# Editing a nanobody against a cupin protein

The target is a cupin type-2 domain-containing protein from Haloferax sulfurifontis.

Target sequence: MVEHAALADLPPVMHASVFETDRPKTVRLRLEAGDEVPAHSHPGFDIVFHVVDGRMELTLDGETHEVAAGELMRFGGDRDISPRAPVDCSAVLVFAPTADD

Starting nanobody, numbered sequentially along the chain: QVQLVESGGGLVQAGGSLRLSCTASGRTFGISVMAWFRQAPGKERDRVSAINYTGRSIWYHDSVKGRFTISRDNAKNTVYLQMNSLKPEDTAVYYCAATSWPDVHDKDAYDYWGQGTQVTVSS

Predicted complex (target, then binder):
Amino acid sequence: MVEHAALADLPPVMHASVFETDRPKTVRLRLEAGDEVPAHSHPGFDIVFHVVDGRMELTLDGETHEVAAGELMRFGGDRDISPRAPVDCSAVLVFAPTADD
Amino acid sequence: QVQLVESGGGLVQAGGSLRLSCTASGRTFGISVMAWFRQAPGKERDRVSAINYTGRSIWYHDSVKGRFTISRDNAKNTVYLQMNSLKPEDTAVYYCAATSWPDVHDKDAYDYWGQGTQVTVSS
């Protein structure tokens, strides 16, 4: 099955599913300036974090990384993950299941 | 930063119907999935149904399939639970819940909870 989505058509919510399928799970994260997603984890997944608009401060296990529009990070989901928005911003997150470790 | 207020509970005879409503206020941008849970006396809170923002993804507990219908009106920030063919086993406090995460199948994601509304089904 092939799905096609436009980011502009996604619901006006903080986390929106990009596709109907969860294989791979693909989420658009949208934050307004000053927003923070509380620290959380996604065990069993590796995450590709692609900032599309603005910039985000991504804290992983207490270490903060700035990710600007057009930049990507890849990291393991078993970390404590907390994105923060210094400005209005958005990202697309792809969740790839890890191999059995 | 988000408040959920339930209404529509009450006492009804078996076979009857009730419609629950839950209205969200505050920073509703942070709400993606809305759901109904219930807790009968002496039991753990259990998820009844969930609906995503668009209404295209919906989940029902097997015990309510075909009898209960979840729907939402995003212009009013309100989720509904139409409960038909009610049974005494449906007696519980019904809670509205919400999460910023988009997966209707993730039972553990809920960050926001209402105070509950009592539904009592007499035989």
């Amino acid at each position: 099955m092939v799905e096609h989505a436009a980011l502009a058509d996604l619901p006006p919510v903080m986390h929106a599913s990009v596709f109907e399928t969860d294989r791979p799970k693909t989420v658009r994260l949208r934050l307004e300036a000053g927003d923070e997603v509380p620290a959380h984890s996604h065990p069993g997944f590796d995450i590709v974090f692609h900032v599309v608009d603005g910039r985000m401060e991504l804290t992983l296990d207490g270490e903060t990384h700035e990710v600007a529009a057009g930049e990507l990070m890849r990291f393991g989901g078993d970390r404590d993950i907390s994105p923060r928005a210094p400005v209005d911003c958005s990202a697309v997150l792809v969740f790839a299941p890890t191999a059995d470790d | 930063q988000v408040q959920l207020v339930e209404s529509g509970g009450g006492l009804v005879q078996a076979g009857g119907s009730l419609r629950l409503s839950c209205t969200a206020s505050g920073r509703t941008f942070g709400i993606s999935v809305m759901a109904w849970f219930r807790q009968a006396p002496g039991k753990e809170r259990d998820r009844v149904s969930a609906i995503n923002y668009t209404g295209r993804s919906i989940w029902y507990h097997d015990s309510v399939k075909g009898r209960f219908t979840i729907s939402r009106d995003n212009a009013k920030n309100t989720v509904y639970l139409q409960m038909n063919s009610l049974k005494p086993e449906d007696t519980a406090v019904y809670y509205c819940a919400a999460t910023s995460w988009p997966d209707v199948h993730d039972k553990d994601a809920y960050d926001y909870w209402g105070q509950g509304t009592q539904v009592t089904v007499s035989s």

All structures and binding effects described here are computed predictions, and nothing has been measured.

## Trial 1: Phe29→Tyr

Phe29, in the binder's CDR1 loop, rests against target Pro12, Val13, Met14 and Arg30, and shares a backbone hydrogen bond with Met14. With tyrosine here, the design is predicted to bind better and becomes the current lead.

Tyr29 keeps the Met14 contacts, packs against target Glu32, and hydrogen-bonds to that residue's backbone and to Asp35. The added hydroxyl probably lets the ring reach polar partners that phenylalanine cannot use.

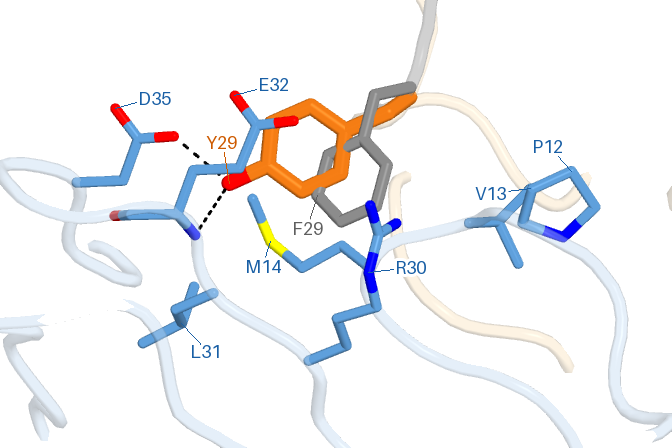
Phe29→Tyr, with the old side chain in gray, the new one in orange, and target residues including Met14, Glu32 and Asp35 in blue. Only one of the repeated predictions is pictured each time, with dashes for its possible hydrogen bonds; the discussion ignores those that don't recur across predictions.

## Trial 2: Asp111→Thr

Asp111, in the binder's CDR3, has no lasting contact with the target. Threonine leaves predicted affinity about the same, and the edit is not kept.

Thr111 is equally unengaged. Elsewhere, binder Trp101 trades target His40 for Val27, and binder Asp103 pairs with target Lys25, with no apparent net benefit.

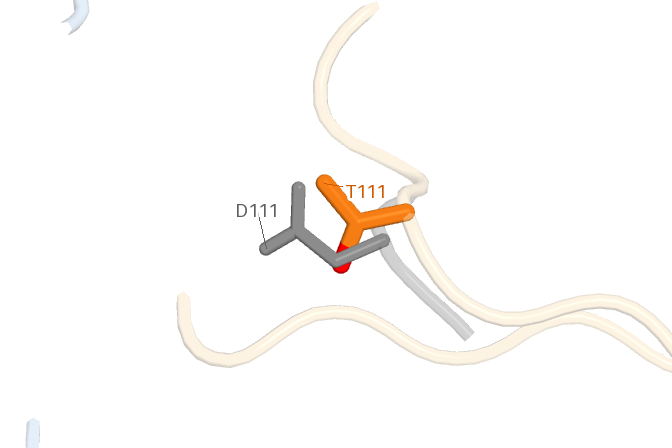
Asp111→Thr, with no target residue near enough to draw.

## Trial 3: Trp101→Asn

Trp101 in CDR3 lies against target His15, His40 and His42. When asparagine replaces it, computed binding goes down sharply.

The variant has no reliable placement on the target. A small amide probably cannot replace the broad indole surface that covers these histidines.

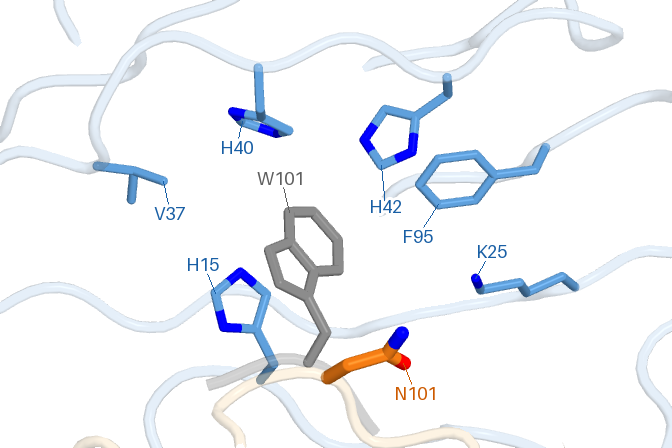
Trp101→Asn among target residues including His15, His40 and His42.

## Trial 4: Ser100→Glu

Ser100 in CDR3 touches target Met14 and hydrogen-bonds to His15. Glutamate is expected to reduce affinity greatly.

No dependable bound structure emerges. Serine's close fit may leave no room for a longer side chain, especially one whose charge is costly to bury.

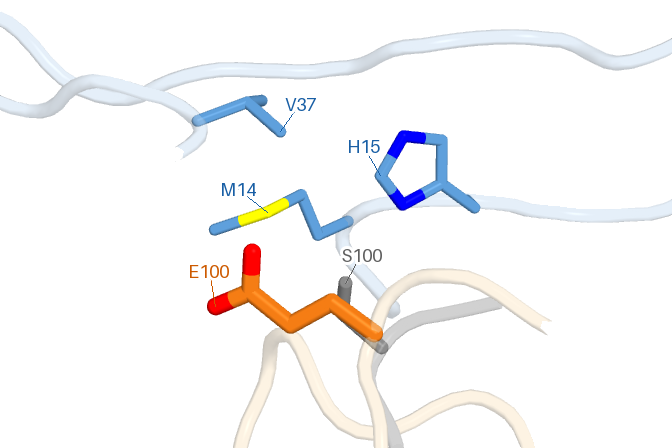
Ser100→Glu, overlaid on the current lead's pose beside target Met14 and His15.

## Trial 5: Tyr29→Leu

Binder Tyr29 engages target Met14, Glu32 and Asp35 through packing and hydrogen bonds. The predicted effect of leucine is strongly negative.

How this variant would sit on the target is uncertain. Leucine is hydrophobic but has neither ring nor hydroxyl, which suggests that hydrophobicity alone is insufficient here.

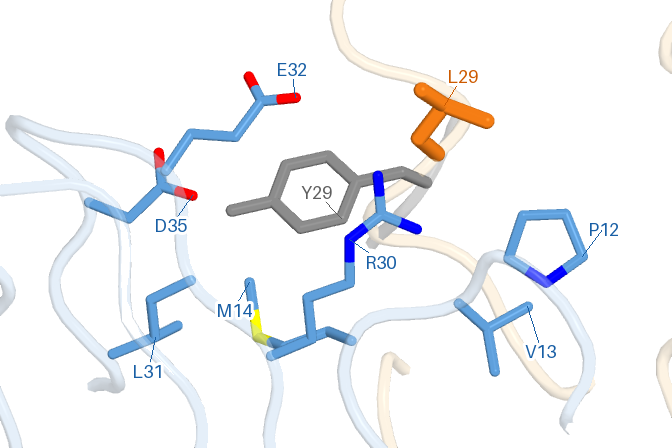
Tyr29→Leu near target residues including Met14, Glu32 and Asp35.

## Trial 6: Arg27→His

Arg27 in CDR1 forms salt bridges with target Glu32 and Asp35. With histidine in its place, predicted affinity decreases.

His27 only grazes Asp35, and the bridges disappear. Being shorter and mostly neutral, histidine is probably a poor partner for this acidic loop.

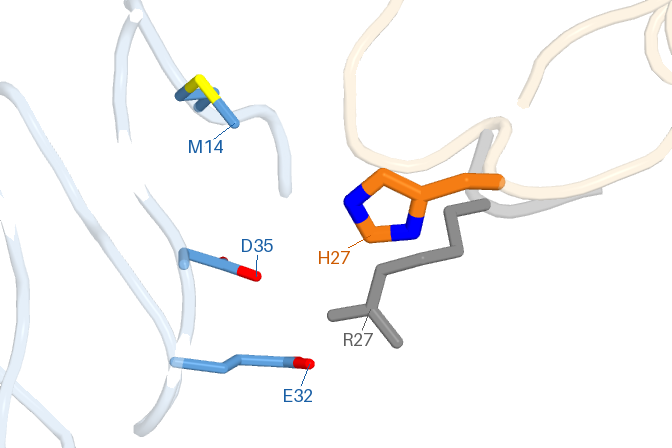
Arg27→His with target Met14, Glu32 and Asp35.

## Trial 7: Tyr53→Leu

Tyr53 in CDR2 lies along target Pro11, Pro12 and Val13. The leucine variant is predicted to bind far worse.

Its pose is too uncertain to show new contacts. Aromatic rings stack well against proline, and a branched side chain likely cannot offer the same flat face.

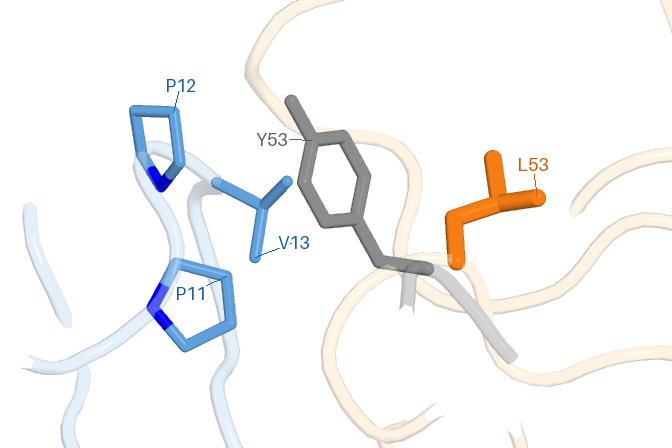
Tyr53→Leu, overlaid on the current lead's pose beside target Pro11, Pro12 and Val13.

## Trial 8: Ile31→Gln

Ile31 in CDR1 makes only glancing contact with target Val13. On changing it to glutamine, computed binding goes down.

Gln31 touches Val13 just as lightly, but binder Tyr29 loses its backbone bond to target Met14, and binder Pro102 loses contact with target Ala16. Isoleucine may help hold the binding loops in shape.

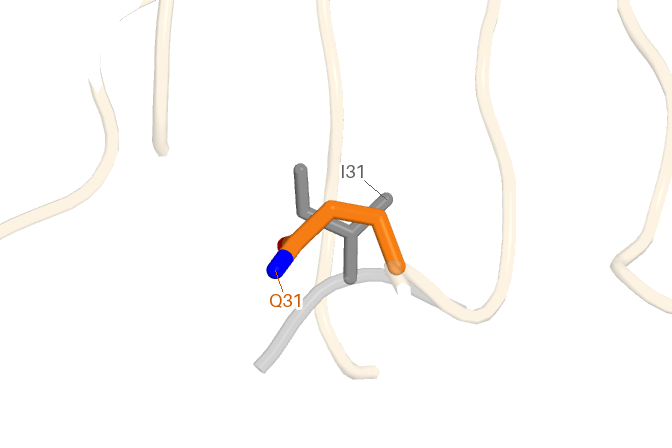
Ile31→Gln, with no target residue close enough to be shown.

## Trial 9: Ala109→Arg

Ala109 in CDR3 makes no consistent target contact. With arginine, computed binding is essentially unchanged, so the current lead stays.

Arg109 hydrogen-bonds to target His42 and the backbone of Ser41, while binder Asp103 gains a salt bridge with target Lys25. These bonds may only just repay the cost of immobilizing a flexible, well-hydrated side chain.

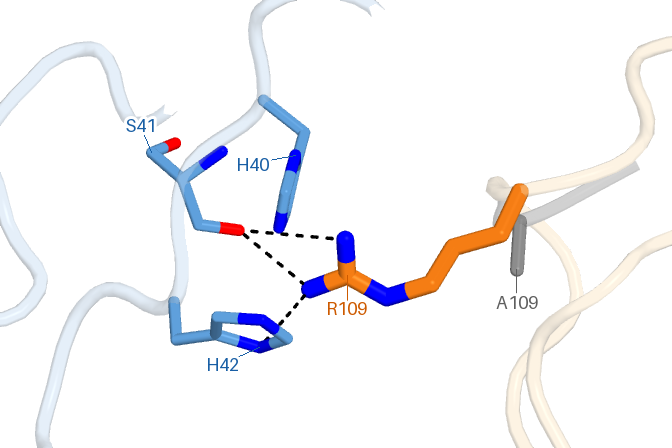
Ala109→Arg beside target His40, Ser41 and His42.

## Trial 10: Asp103→Met

In the current lead, Asp103 of CDR3 has no stable partner on the target. With methionine there, predicted affinity decreases steeply.

The variant cannot be placed with confidence, and the current lead's contacts do not explain the loss. Aspartate might support the loop's shape or attract target Lys25, its partner in trials 2 and 9.

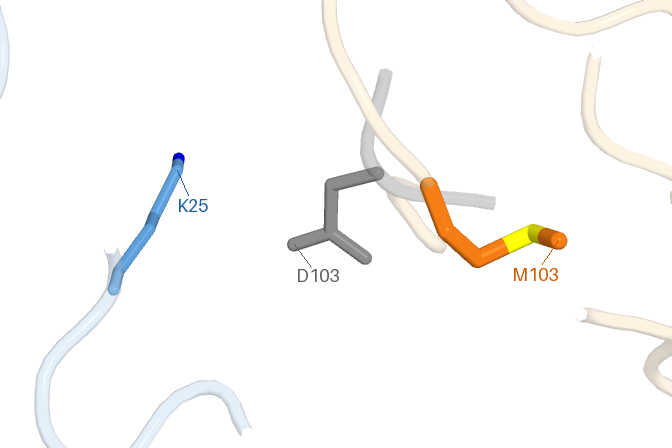
Asp103→Met near target Lys25.

## Trial 11: Ser100→Thr

This edit adds a methyl group to binder Ser100, which contacts target Met14 and His15. The predicted effect is negative.

Thr100 keeps those contacts and adds a backbone bond to His15. However, binder Tyr29 loses its hold on Met14, and binder Ser32 gives up its bond to His15 while gaining contact with target Val13. Even a little extra bulk seems to displace CDR1.

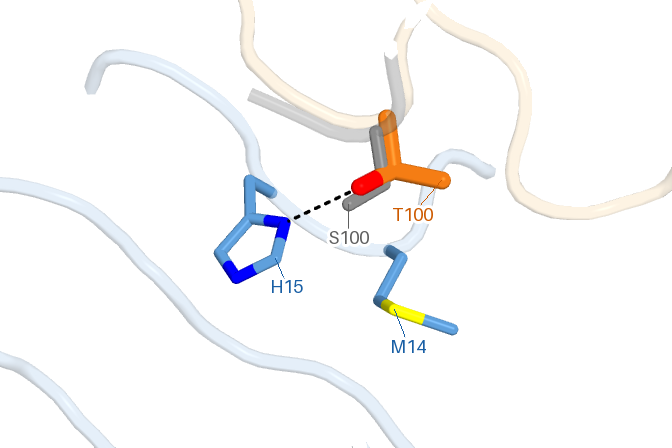
Ser100→Thr with target Met14 and His15.

## Trial 12: Ser57→Lys

Ser57 in CDR2 has no persistent contact with the target. Lysine is expected to enhance affinity, and the edit joins Tyr29 in the current lead.

Lys57 forms a salt bridge with target Glu20. Its length and positive charge probably bring in an acidic residue that lies beyond serine's reach.

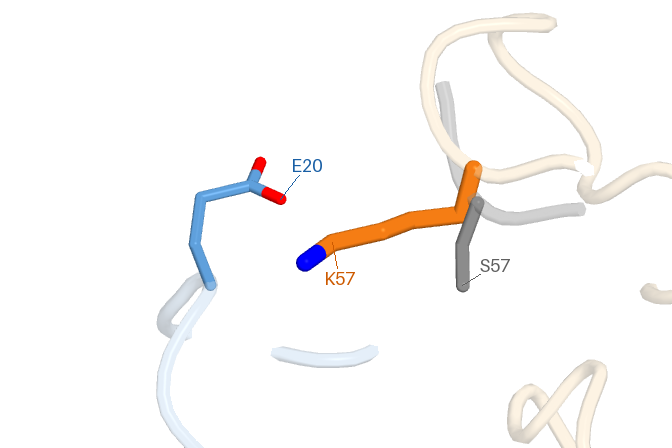
Ser57→Lys beside target Glu20.

## Trial 13: Pro102→Asp

Pro102 in CDR3 sits against Ala16 and Ser17 on a target strand. The aspartate variant is predicted to bind worse.

Asp102 touches and hydrogen-bonds to Ser17 but leaves Ala16. Binder Lys57 also turns to Ser17, abandoning target Glu20. The new bonds apparently do not make up for that salt bridge and for proline's packing and rigidity.

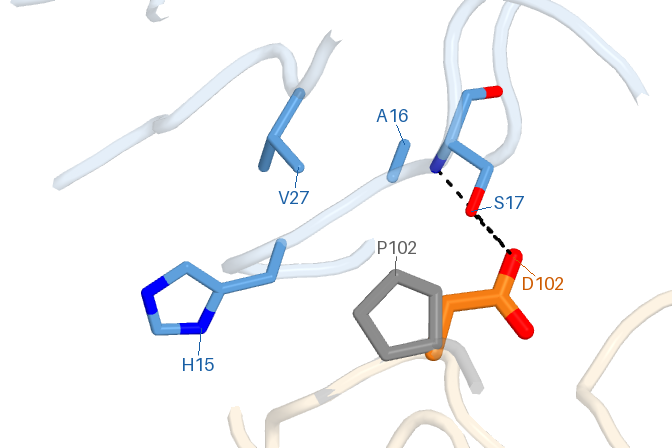
Pro102→Asp with target His15, Ala16, Ser17 and Val27.

## Trial 14: Ser100→Tyr

Binder Ser100, set against target Met14 and bonded to His15, is now replaced with an aromatic residue. Computed binding goes down by a wide margin.

No trustworthy pose results. Glutamate, threonine and tyrosine differ in chemistry but are all larger than serine, so limited space is the likeliest shared explanation.

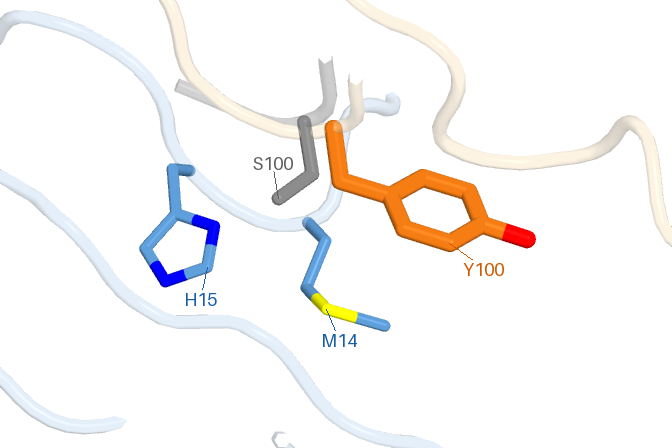
Ser100→Tyr next to target Met14 and His15.

## Trial 15: Thr54→Met

Thr54 in CDR2 just brushes target Pro11. Substituting methionine is expected to reduce affinity.

Met54 packs more fully against Pro11, so the contacts do not account for the result. Threonine may suit the shape of this loop better than a long, flexible side chain does.

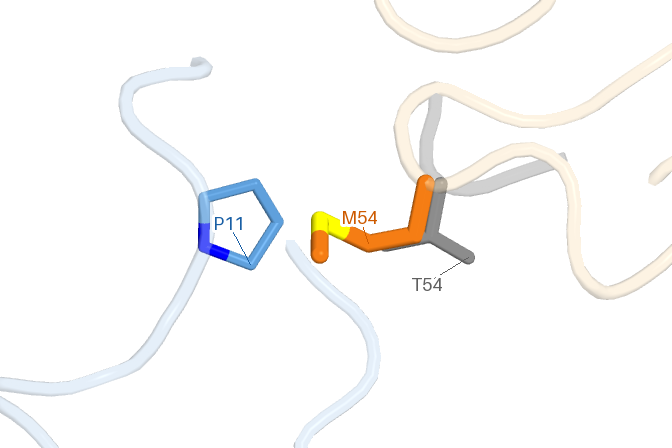
Thr54→Met beside target Pro11.

## Trial 16: Tyr29→Ile

In the current lead, Tyr29 packs against target Val13, Met14 and Glu32, with hydrogen bonds to Met14, Glu32 and Asp35. The isoleucine variant is predicted to bind much worse.

Ile29 retains the backbone bond to Met14 and still touches Val13 and Glu32, but the Met14 packing and other hydrogen bonds are gone. Together with the leucine result, this points to a need for an aromatic ring.

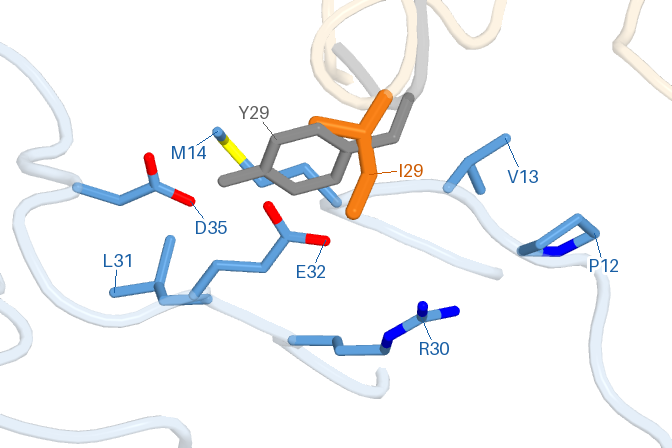
Tyr29→Ile among target residues including Val13, Met14, Glu32 and Asp35.

## Trial 17: Gly30→Arg

Gly30 in CDR1 has only marginal contact with target Met14. With arginine, predicted affinity increases, and this variant becomes the current lead.

The binder's new Arg30 packs against Met14 and forms a salt bridge with target Asp35. Arginine likely suits both, offering a hydrocarbon stem to the methionine and a charged tip to the aspartate.

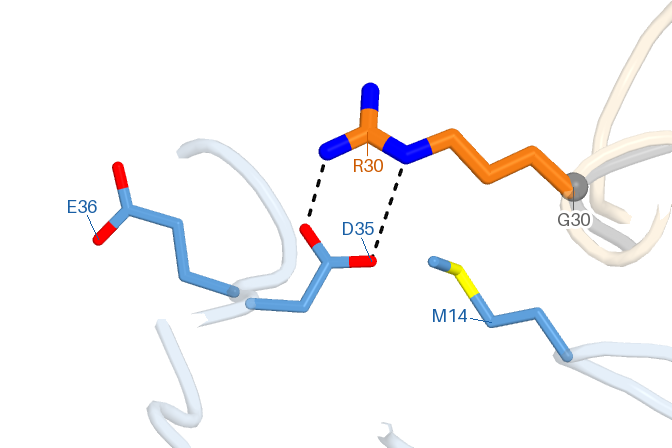
Gly30→Arg with target Met14, Asp35 and Glu36.

## The resulting design

The best design overall carries Phe29→Tyr/Gly30→Arg/Ser57→Lys. It is predicted to bind far better than the starting nanobody, and its interface is modelled with confidence.

Final sequence: QVQLVESGGGLVQAGGSLRLSCTASGRTYRISVMAWFRQAPGKERDRVSAINYTGRKIWYHDSVKGRFTISRDNAKNTVYLQMNSLKPEDTAVYYCAATSWPDVHDKDAYDYWGQGTQVTVSS

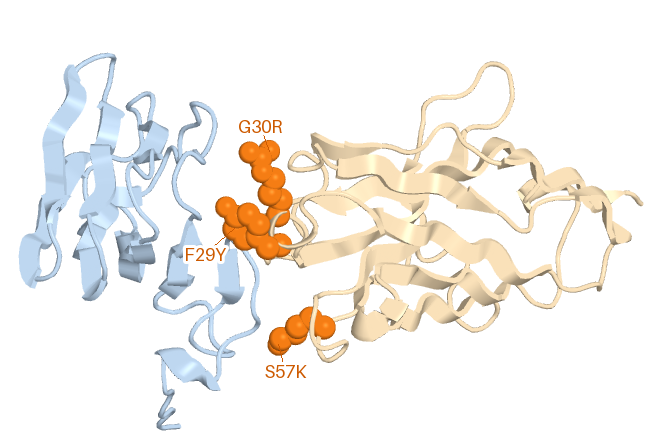
The whole final complex, with the target in pale blue, the binder in pale orange, and side chains that differ from the start as orange spheres.

## What this target wants from a binder

The predictions favor aromatic side chains along the target's Pro11 to His15 stretch. Binder Tyr53 covers the prolines, Tyr29 links Met14 to the Glu32 and Asp35 loop, and Trp101 meets His15, His40 and His42. Every nonaromatic replacement tried at these positions carries a large predicted cost.

Near the target's His15 to Ser17 strand, they favor compact residues: serine at binder position 100 and proline at 102. Binder Ser32 also bonds to this strand, though it is never varied.

Opposite the target's acidic residues, they favor long, positive side chains. Binder Arg27 pairs with Glu32 and Asp35, binder Arg30 with Asp35, and binder Lys57 and the unedited Arg56 with Glu20.

The predictions argue against removing the aromatic rings, enlarging Ser100 or giving up Arg27's charge. They also favor keeping binder Ile31, Thr54 and Asp103 despite their scant target contact. Added contacts alone are a poor guide, since those at binder positions 54, 100, 102 and 109 bring no predicted gain.